Designing a nanobody against a Listeria GntR family regulator

An arginine on a helix near the start of the chain offers a binder both a positive charge to pair with and a long side chain to lie against. It belongs to our target, a GntR family transcriptional regulator from Listeria, whose sequence here may cover only one domain.

Target sequence: MENRKRRLEETAYNYILAQIINGTLKPGDFVNQRELADTLNMSRTPIKSALSQLAGEGYIRILPYNGTFVAYKHEAFGNGEGRL

Starting nanobody: EVQLVESGGGLVQAGGSLRLFCAASGFTVSYILMAWLRQAPGKRREWVADIVGEGNTGYADSVKDRFTISRDNAKNTVSLQMNSLKPEDTAIYFCARGFPSAGDDDEYTEEGYDYWGQGTQVTVSS

All structures and outcomes here are computed rather than measured, so real binding may differ. Numbering runs sequentially along each chain, not by an antibody scheme. Each trial makes two edits to the parent sequence, the best binder so far.

At the start, the binder's CDR2 loop gathers around target R7, with binder D50 forming salt bridges to both R4 and R7 of the target. CDR1 rests against target Y15, L40 and N41, while CDR3 spans from target M1 and R4 to N41 and M42.

Q: What happens with N56K in CDR2 and Y108E in CDR3?

A: Predicted binding is essentially unchanged, and the parent sequence stays. The lysine keeps the backbone hydrogen bond to target R7 and trades asparagine's other hydrogen bond for a salt bridge to target E10. The glutamate gives up tyrosine's packing against target M1 and R4, while binder E54 gains a hydrogen bond to target N14. Gains and losses may cancel.

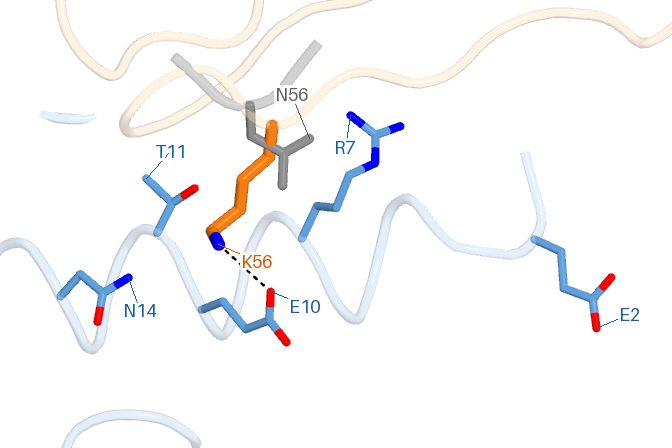
N56K near target R7 and E10, with the old side chain gray, the new one orange and target residues blue. The close-ups each come from a single predicted structure, whose polar contacts are dashed; the discussion ignores those that don't recur across predictions.

Q: How does the binder fare with R97S and F99E, both in CDR3?

A: Predicted affinity falls sharply. Both original residues lie against target N41, and the phenylalanine also reaches target M42. The variant cannot be placed reliably, perhaps because a small serine and a charged glutamate cover this loop poorly.

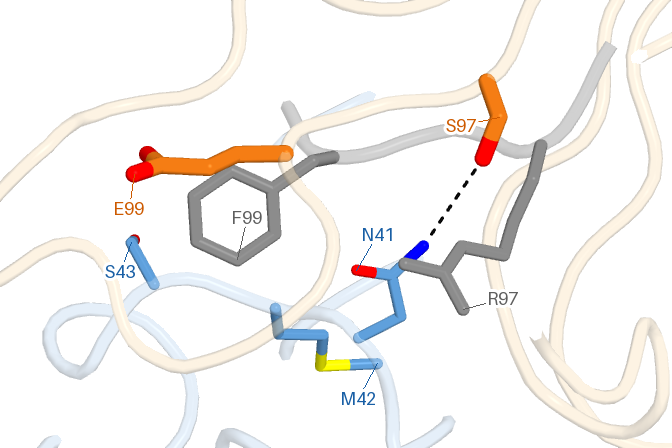
R97S and F99E beside target N41, M42 and S43.

Q: What about V52T in CDR2 with D114M in CDR3?

A: Predicted binding is greatly reduced, with no dependable bound structure. Threonine puts a hydroxyl where valine packs against target R7 and T11, and methionine is ill suited to replace aspartate's hydrogen bond to target N41. Either could be responsible.

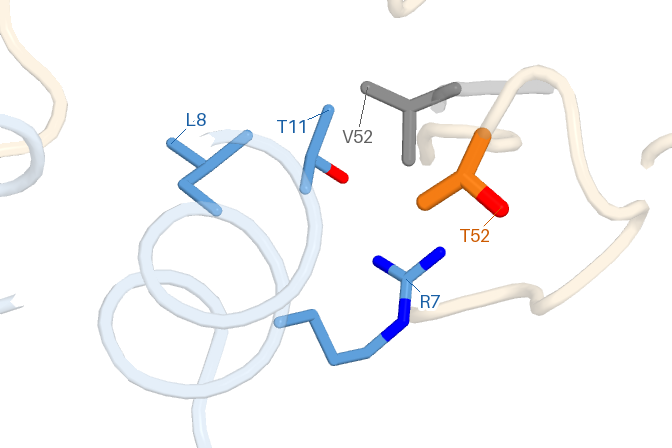
V52T with target R7, L8 and T11.

Q: What follows from N56D in CDR2 and R97H in CDR3?

A: There is a large fall in predicted affinity. An aspartate might seem a natural partner for target R7, but it lacks asparagine's hydrogen bond donor, and histidine is shorter than the arginine lying against target N41. The variant's position is too uncertain to tell which matters.

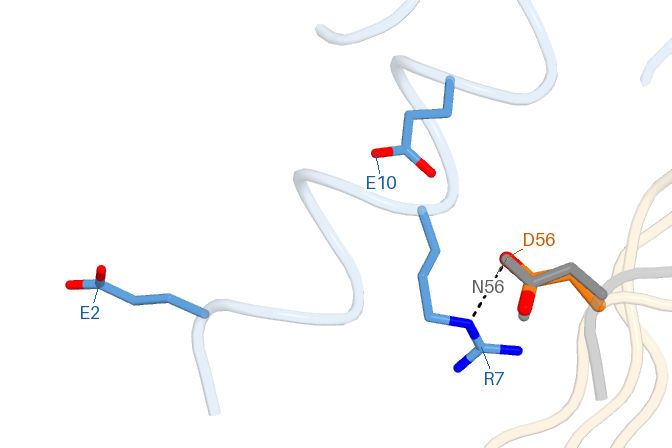
N56D near target E2, R7 and E10.

Q: How do V52Q in CDR2 and G103E in CDR3 compare with the parent sequence?

A: They greatly reduce predicted binding and leave the docking unresolved. Glutamine may be too long and polar for valine's place against target R7 and T11. Binder G103 has no stable contact, though replacing it could alter the loop.

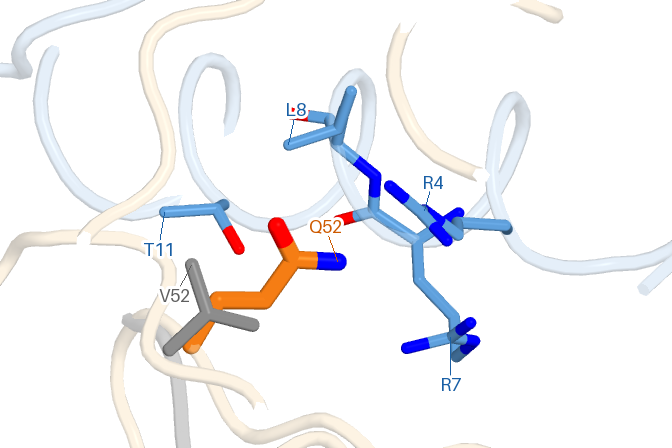
V52Q among target R4, R7, L8 and T11.

Q: What do I32S in CDR1 and P100Y in CDR3 do?

A: Predicted affinity falls steeply, and no trustworthy complex emerges. In the parent sequence, isoleucine covers target L40 and N41, and proline meets target L8. Serine offers less nonpolar surface, while tyrosine adds bulk and removes proline's backbone restraint, so both are plausible causes.

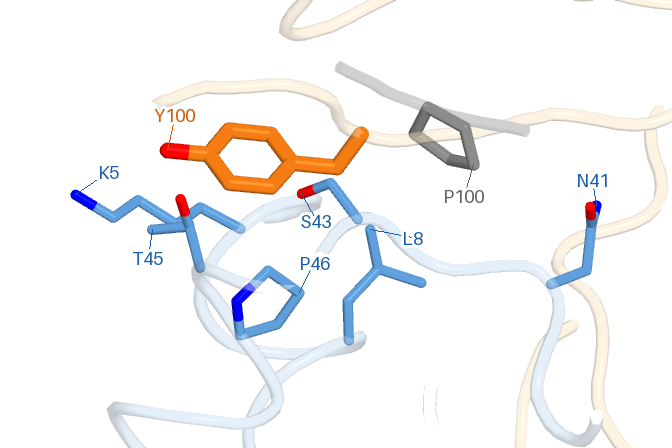
P100Y with target K5, L8 and N41.

Q: What is the effect of G58L in CDR2 and E107Q in CDR3?

A: Predicted affinity rises, and both edits enter the parent sequence. Leucine packs against target R7, which glycine only grazes. Glutamine exchanges glutamate's salt bridge and packing with target R4 for a backbone hydrogen bond. Binder D50 also loses its bridge to target R4, and binder V52 leaves target T11. Better cover of target R7 may outweigh these losses, but neither edit is tested alone.

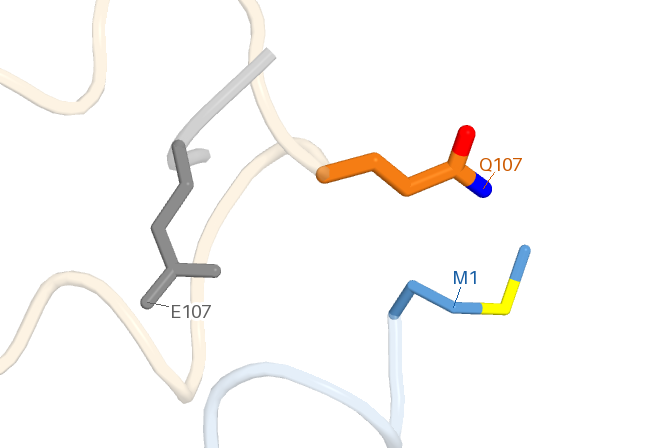
E107Q near target M1, with the old binder laid onto the new pose.

Q: Where do the neighbouring CDR3 edits Q107R and Y108G lead?

A: Predicted binding is reduced. The arginine loses glutamine's backbone hydrogen bond and only brushes target E2 and R4, and glycine removes tyrosine's faint contact with target R4. Binder G112 gains a backbone hydrogen bond to that residue, but charge repulsion or a looser loop may cost more.

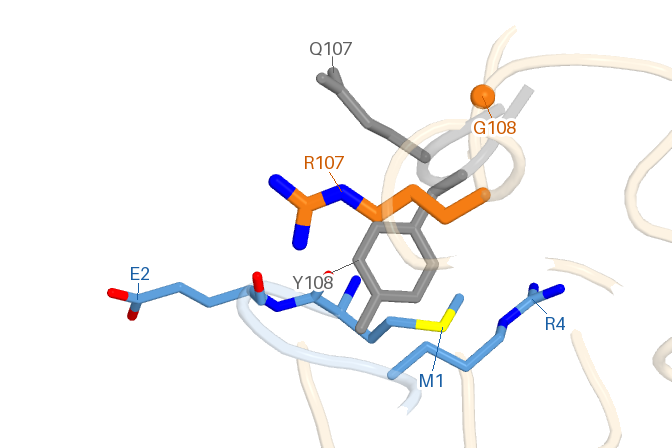
Q107R and Y108G near target M1, E2 and R4, with the old binder laid onto the new pose.

Q: And S101L with Y108D, also in CDR3?

A: Predicted affinity falls. Leucine just reaches target S43, where serine has no lasting contact, and aspartate loses tyrosine's light touch on target R4. Such small contact changes do not explain the result.

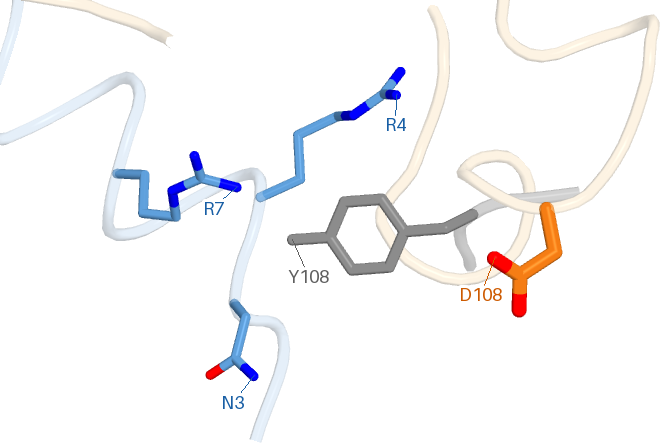
Y108D with target N3, R4 and R7.

Q: What happens when CDR3 takes R97N and Y108Q?

A: Predicted binding is heavily reduced, and the binder finds no reliable placement. Binder Y108 only skims target R4, whereas binder R97 lies against target N41. Another large loss involving position 97 suggests that its long side chain matters.

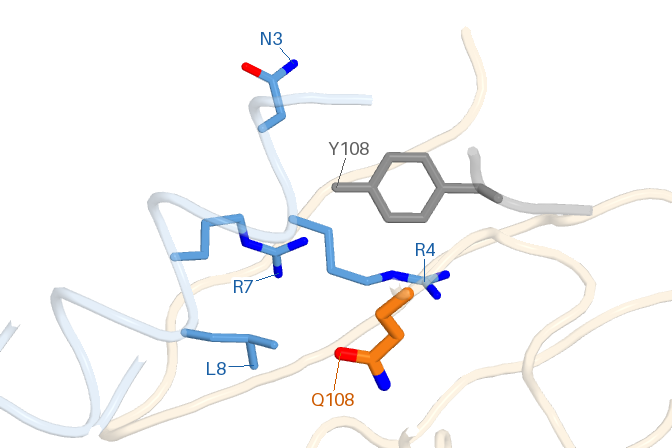
Y108Q near target N3, R4 and R7, with the variant laid onto the earlier design's pose.

Q: How does the design respond to Y31I in CDR1 and A102W in CDR3?

A: Its predicted affinity falls. Isoleucine keeps tyrosine's contacts with target Y15 and L40 and adds target T11. Tryptophan reaches target K5, E9, T45 and P46, where alanine holds nothing, and binder D50 regains its bridge to target R4. The contacts do not account for the fall: touching more of the target need not mean fitting it better.

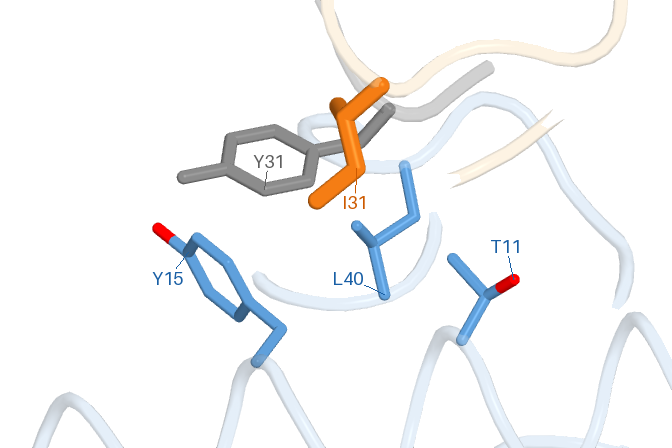
Y31I beside target T11, Y15 and L40.

Q: What comes of I51W and L58V in CDR2?

A: The pair reduces predicted binding. Tryptophan loses isoleucine's slight contact with target R7, while valine still packs there. Binder V52 regains target T11, and binder D104 picks up target N3 and R4. The shorter valine may cover the arginine less well, or tryptophan may distort the loop.

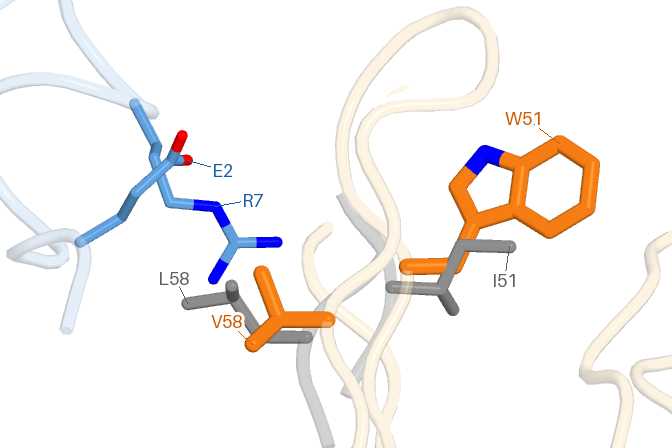
I51W and L58V with target E2 and R7.

Q: What if CDR2 takes I51P and G53A?

A: Predicted affinity falls a long way, with no clear bound arrangement. The original isoleucine and glycine only graze target R7 and T11, respectively, so the cause may be loop shape. Proline and alanine both allow fewer backbone conformations than the residues they replace.

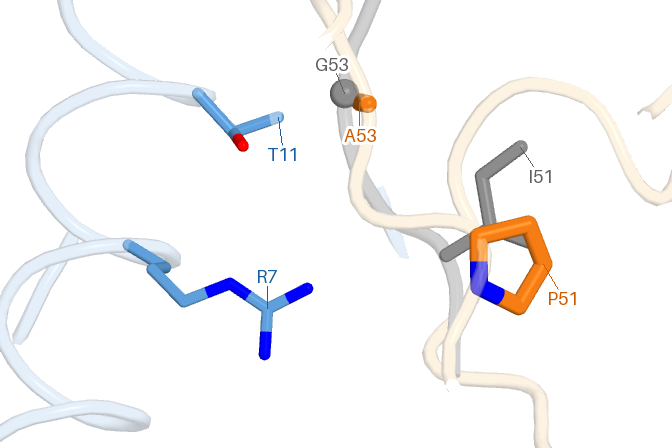
I51P and G53A near target R7 and T11, with the variant laid onto the earlier design's pose.

Q: What do F99D and G103T in CDR3 do?

A: Predicted binding is improved, and both edits are carried forward. Phenylalanine by now only brushes target N41, whereas aspartate makes a backbone hydrogen bond to target R4. Threonine, like glycine, has no stable contact. Binder D104 and Q107 gain packing against target N3, and D104 bonds to the backbone of target K5. An acidic residue may suit this basic stretch, though either edit could be reshaping the loop.

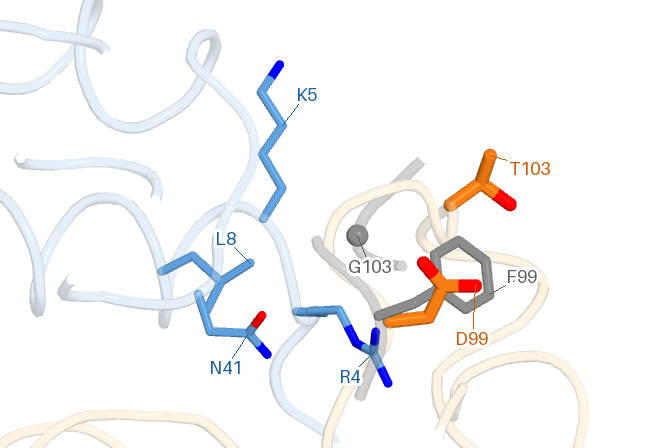
F99D and G103T with target R4, K5, L8 and N41.

Q: How about P100Q and G112W in the same loop?

A: Predicted binding is much reduced, and the complex becomes uncertain. In the parent sequence, proline now rests on target N41 and M42, and glycine's backbone bonds to target R4. A flexible glutamine or a bulky tryptophan could upset the shape that serves both patches.

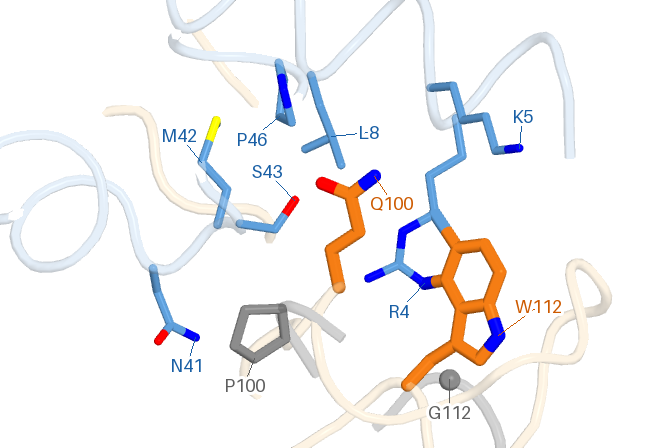
P100Q and G112W with target R4, N41 and M42.

Q: What results from S101D and Y108F in CDR3?

A: Predicted affinity rises, and this becomes the parent sequence. Aspartate lightly touches target S43, where serine has no steady partner. Phenylalanine keeps the packing that tyrosine now makes against target M1 but drops its hydrogen bond to the backbone of target E2. The contacts alone do not explain the gain, although extra negative charge may complement the basic site.

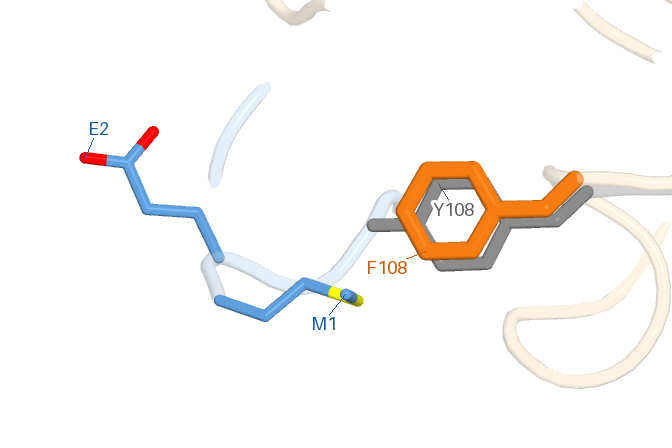
Y108F beside target M1 and E2.

Q: How do Y31N in CDR1 and Q107N in CDR3 fare?

A: Predicted affinity falls sharply. Binder N31 only skims target T11, Y15 and L40, whereas tyrosine packs against the latter two. Binder N107 still packs and hydrogen bonds with target R4, but loses glutamine's hold on its backbone and on target N3. Binder D104 gains a hydrogen bond to target N3. Lost hydrophobic cover and shorter reach are both plausible costs.

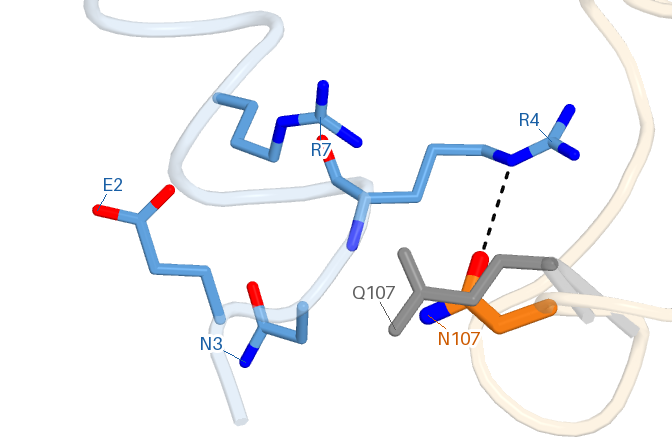
Q107N with target E2, N3, R4 and R7.

Q: What is the effect of R97I and Q107E in CDR3?

A: Predicted binding is greatly reduced. Glutamate keeps glutamine's contacts with target N3 and R4, but isoleucine hardly reaches target N41, where arginine packs. Binder F108 also loses target M1. This again points toward position 97, without isolating it.

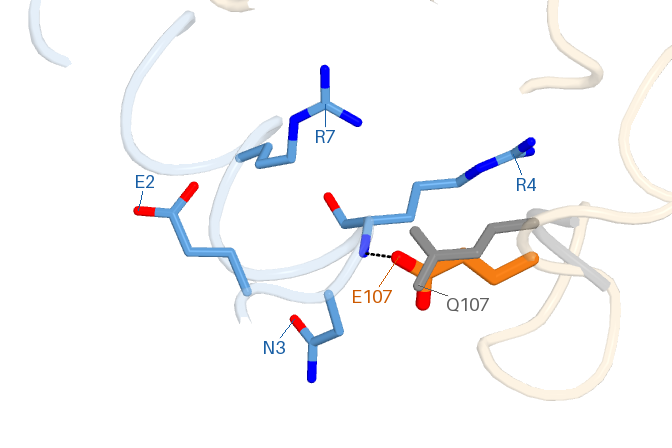
Q107E near target N3 and R4.

Q: What happens with L58Q in CDR2 and A102T in CDR3?

A: Predicted binding is about the same, so the parent sequence stays. Glutamine keeps leucine's packing against target R7, adds target M1 and bonds to the backbone of target E2. Threonine turns alanine's faint contact with target R4 into packing and a hydrogen bond. Binder Y113 also bonds to target R4, while binder D99 lets go of it, so the new contacts may partly substitute for an old one.

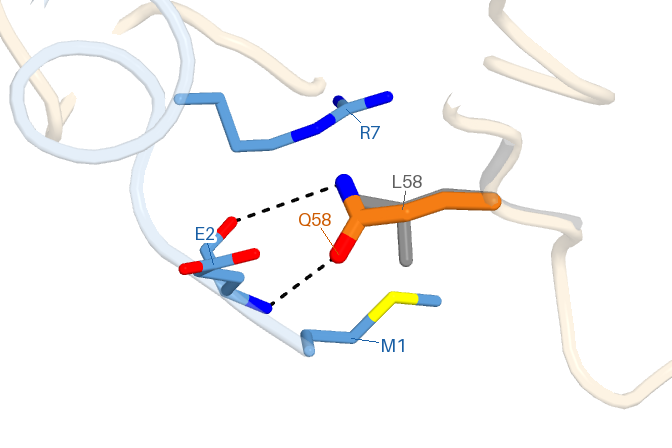
L58Q with target M1, E2 and R7.

The best design carries G58L, F99D, S101D, G103T, E107Q and Y108F. Its predicted binding is far better than that of the starting nanobody, and its interface is modelled with moderate confidence.

Final sequence: EVQLVESGGGLVQAGGSLRLFCAASGFTVSYILMAWLRQAPGKRREWVADIVGEGNTLYADSVKDRFTISRDNAKNTVSLQMNSLKPEDTAIYFCARGDPDATDDDQFTEEGYDYWGQGTQVTVSS

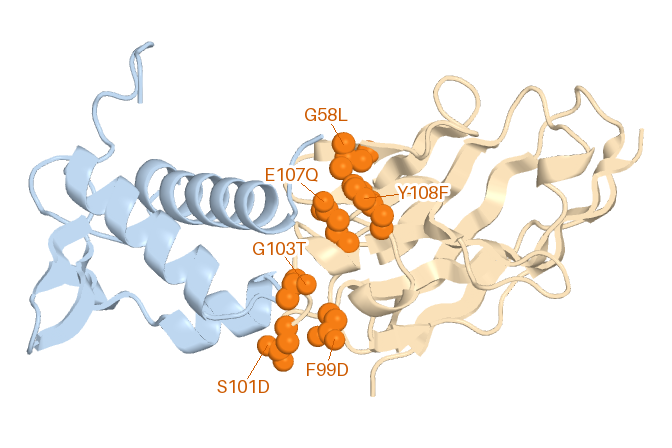
The whole final complex, with the target pale blue, the binder pale orange and side chains that differ from the start as orange spheres.

The predictions favor a binder that holds both the target's opening stretch, around R4 and R7, and its loop at N41. Because edits come in pairs, individual preferences remain inferences. Target R7 is served by an acid at binder position 50, hydrogen bonding from binder N56, a compact valine at 52 and a side chain with some reach at 58, such as leucine or perhaps glutamine. Target R4 takes hydrogen bonds involving backbone atoms from binder D99, D104, Q107 and G112, while binder F108 lays its ring against target M1. Across target Y15, L40, N41 and M42, the favored arrangement keeps the binder's aromatic Y31, nonpolar I32, long R97, backbone-bonding G98 and rigid P100.

The predictions argue against shortening binder R97, making positions 31, 32 or 52 polar, or disturbing likely loop-shaping residues such as binder I51, G53, P100 and G112. They give no reason to add bulk merely to make more contacts.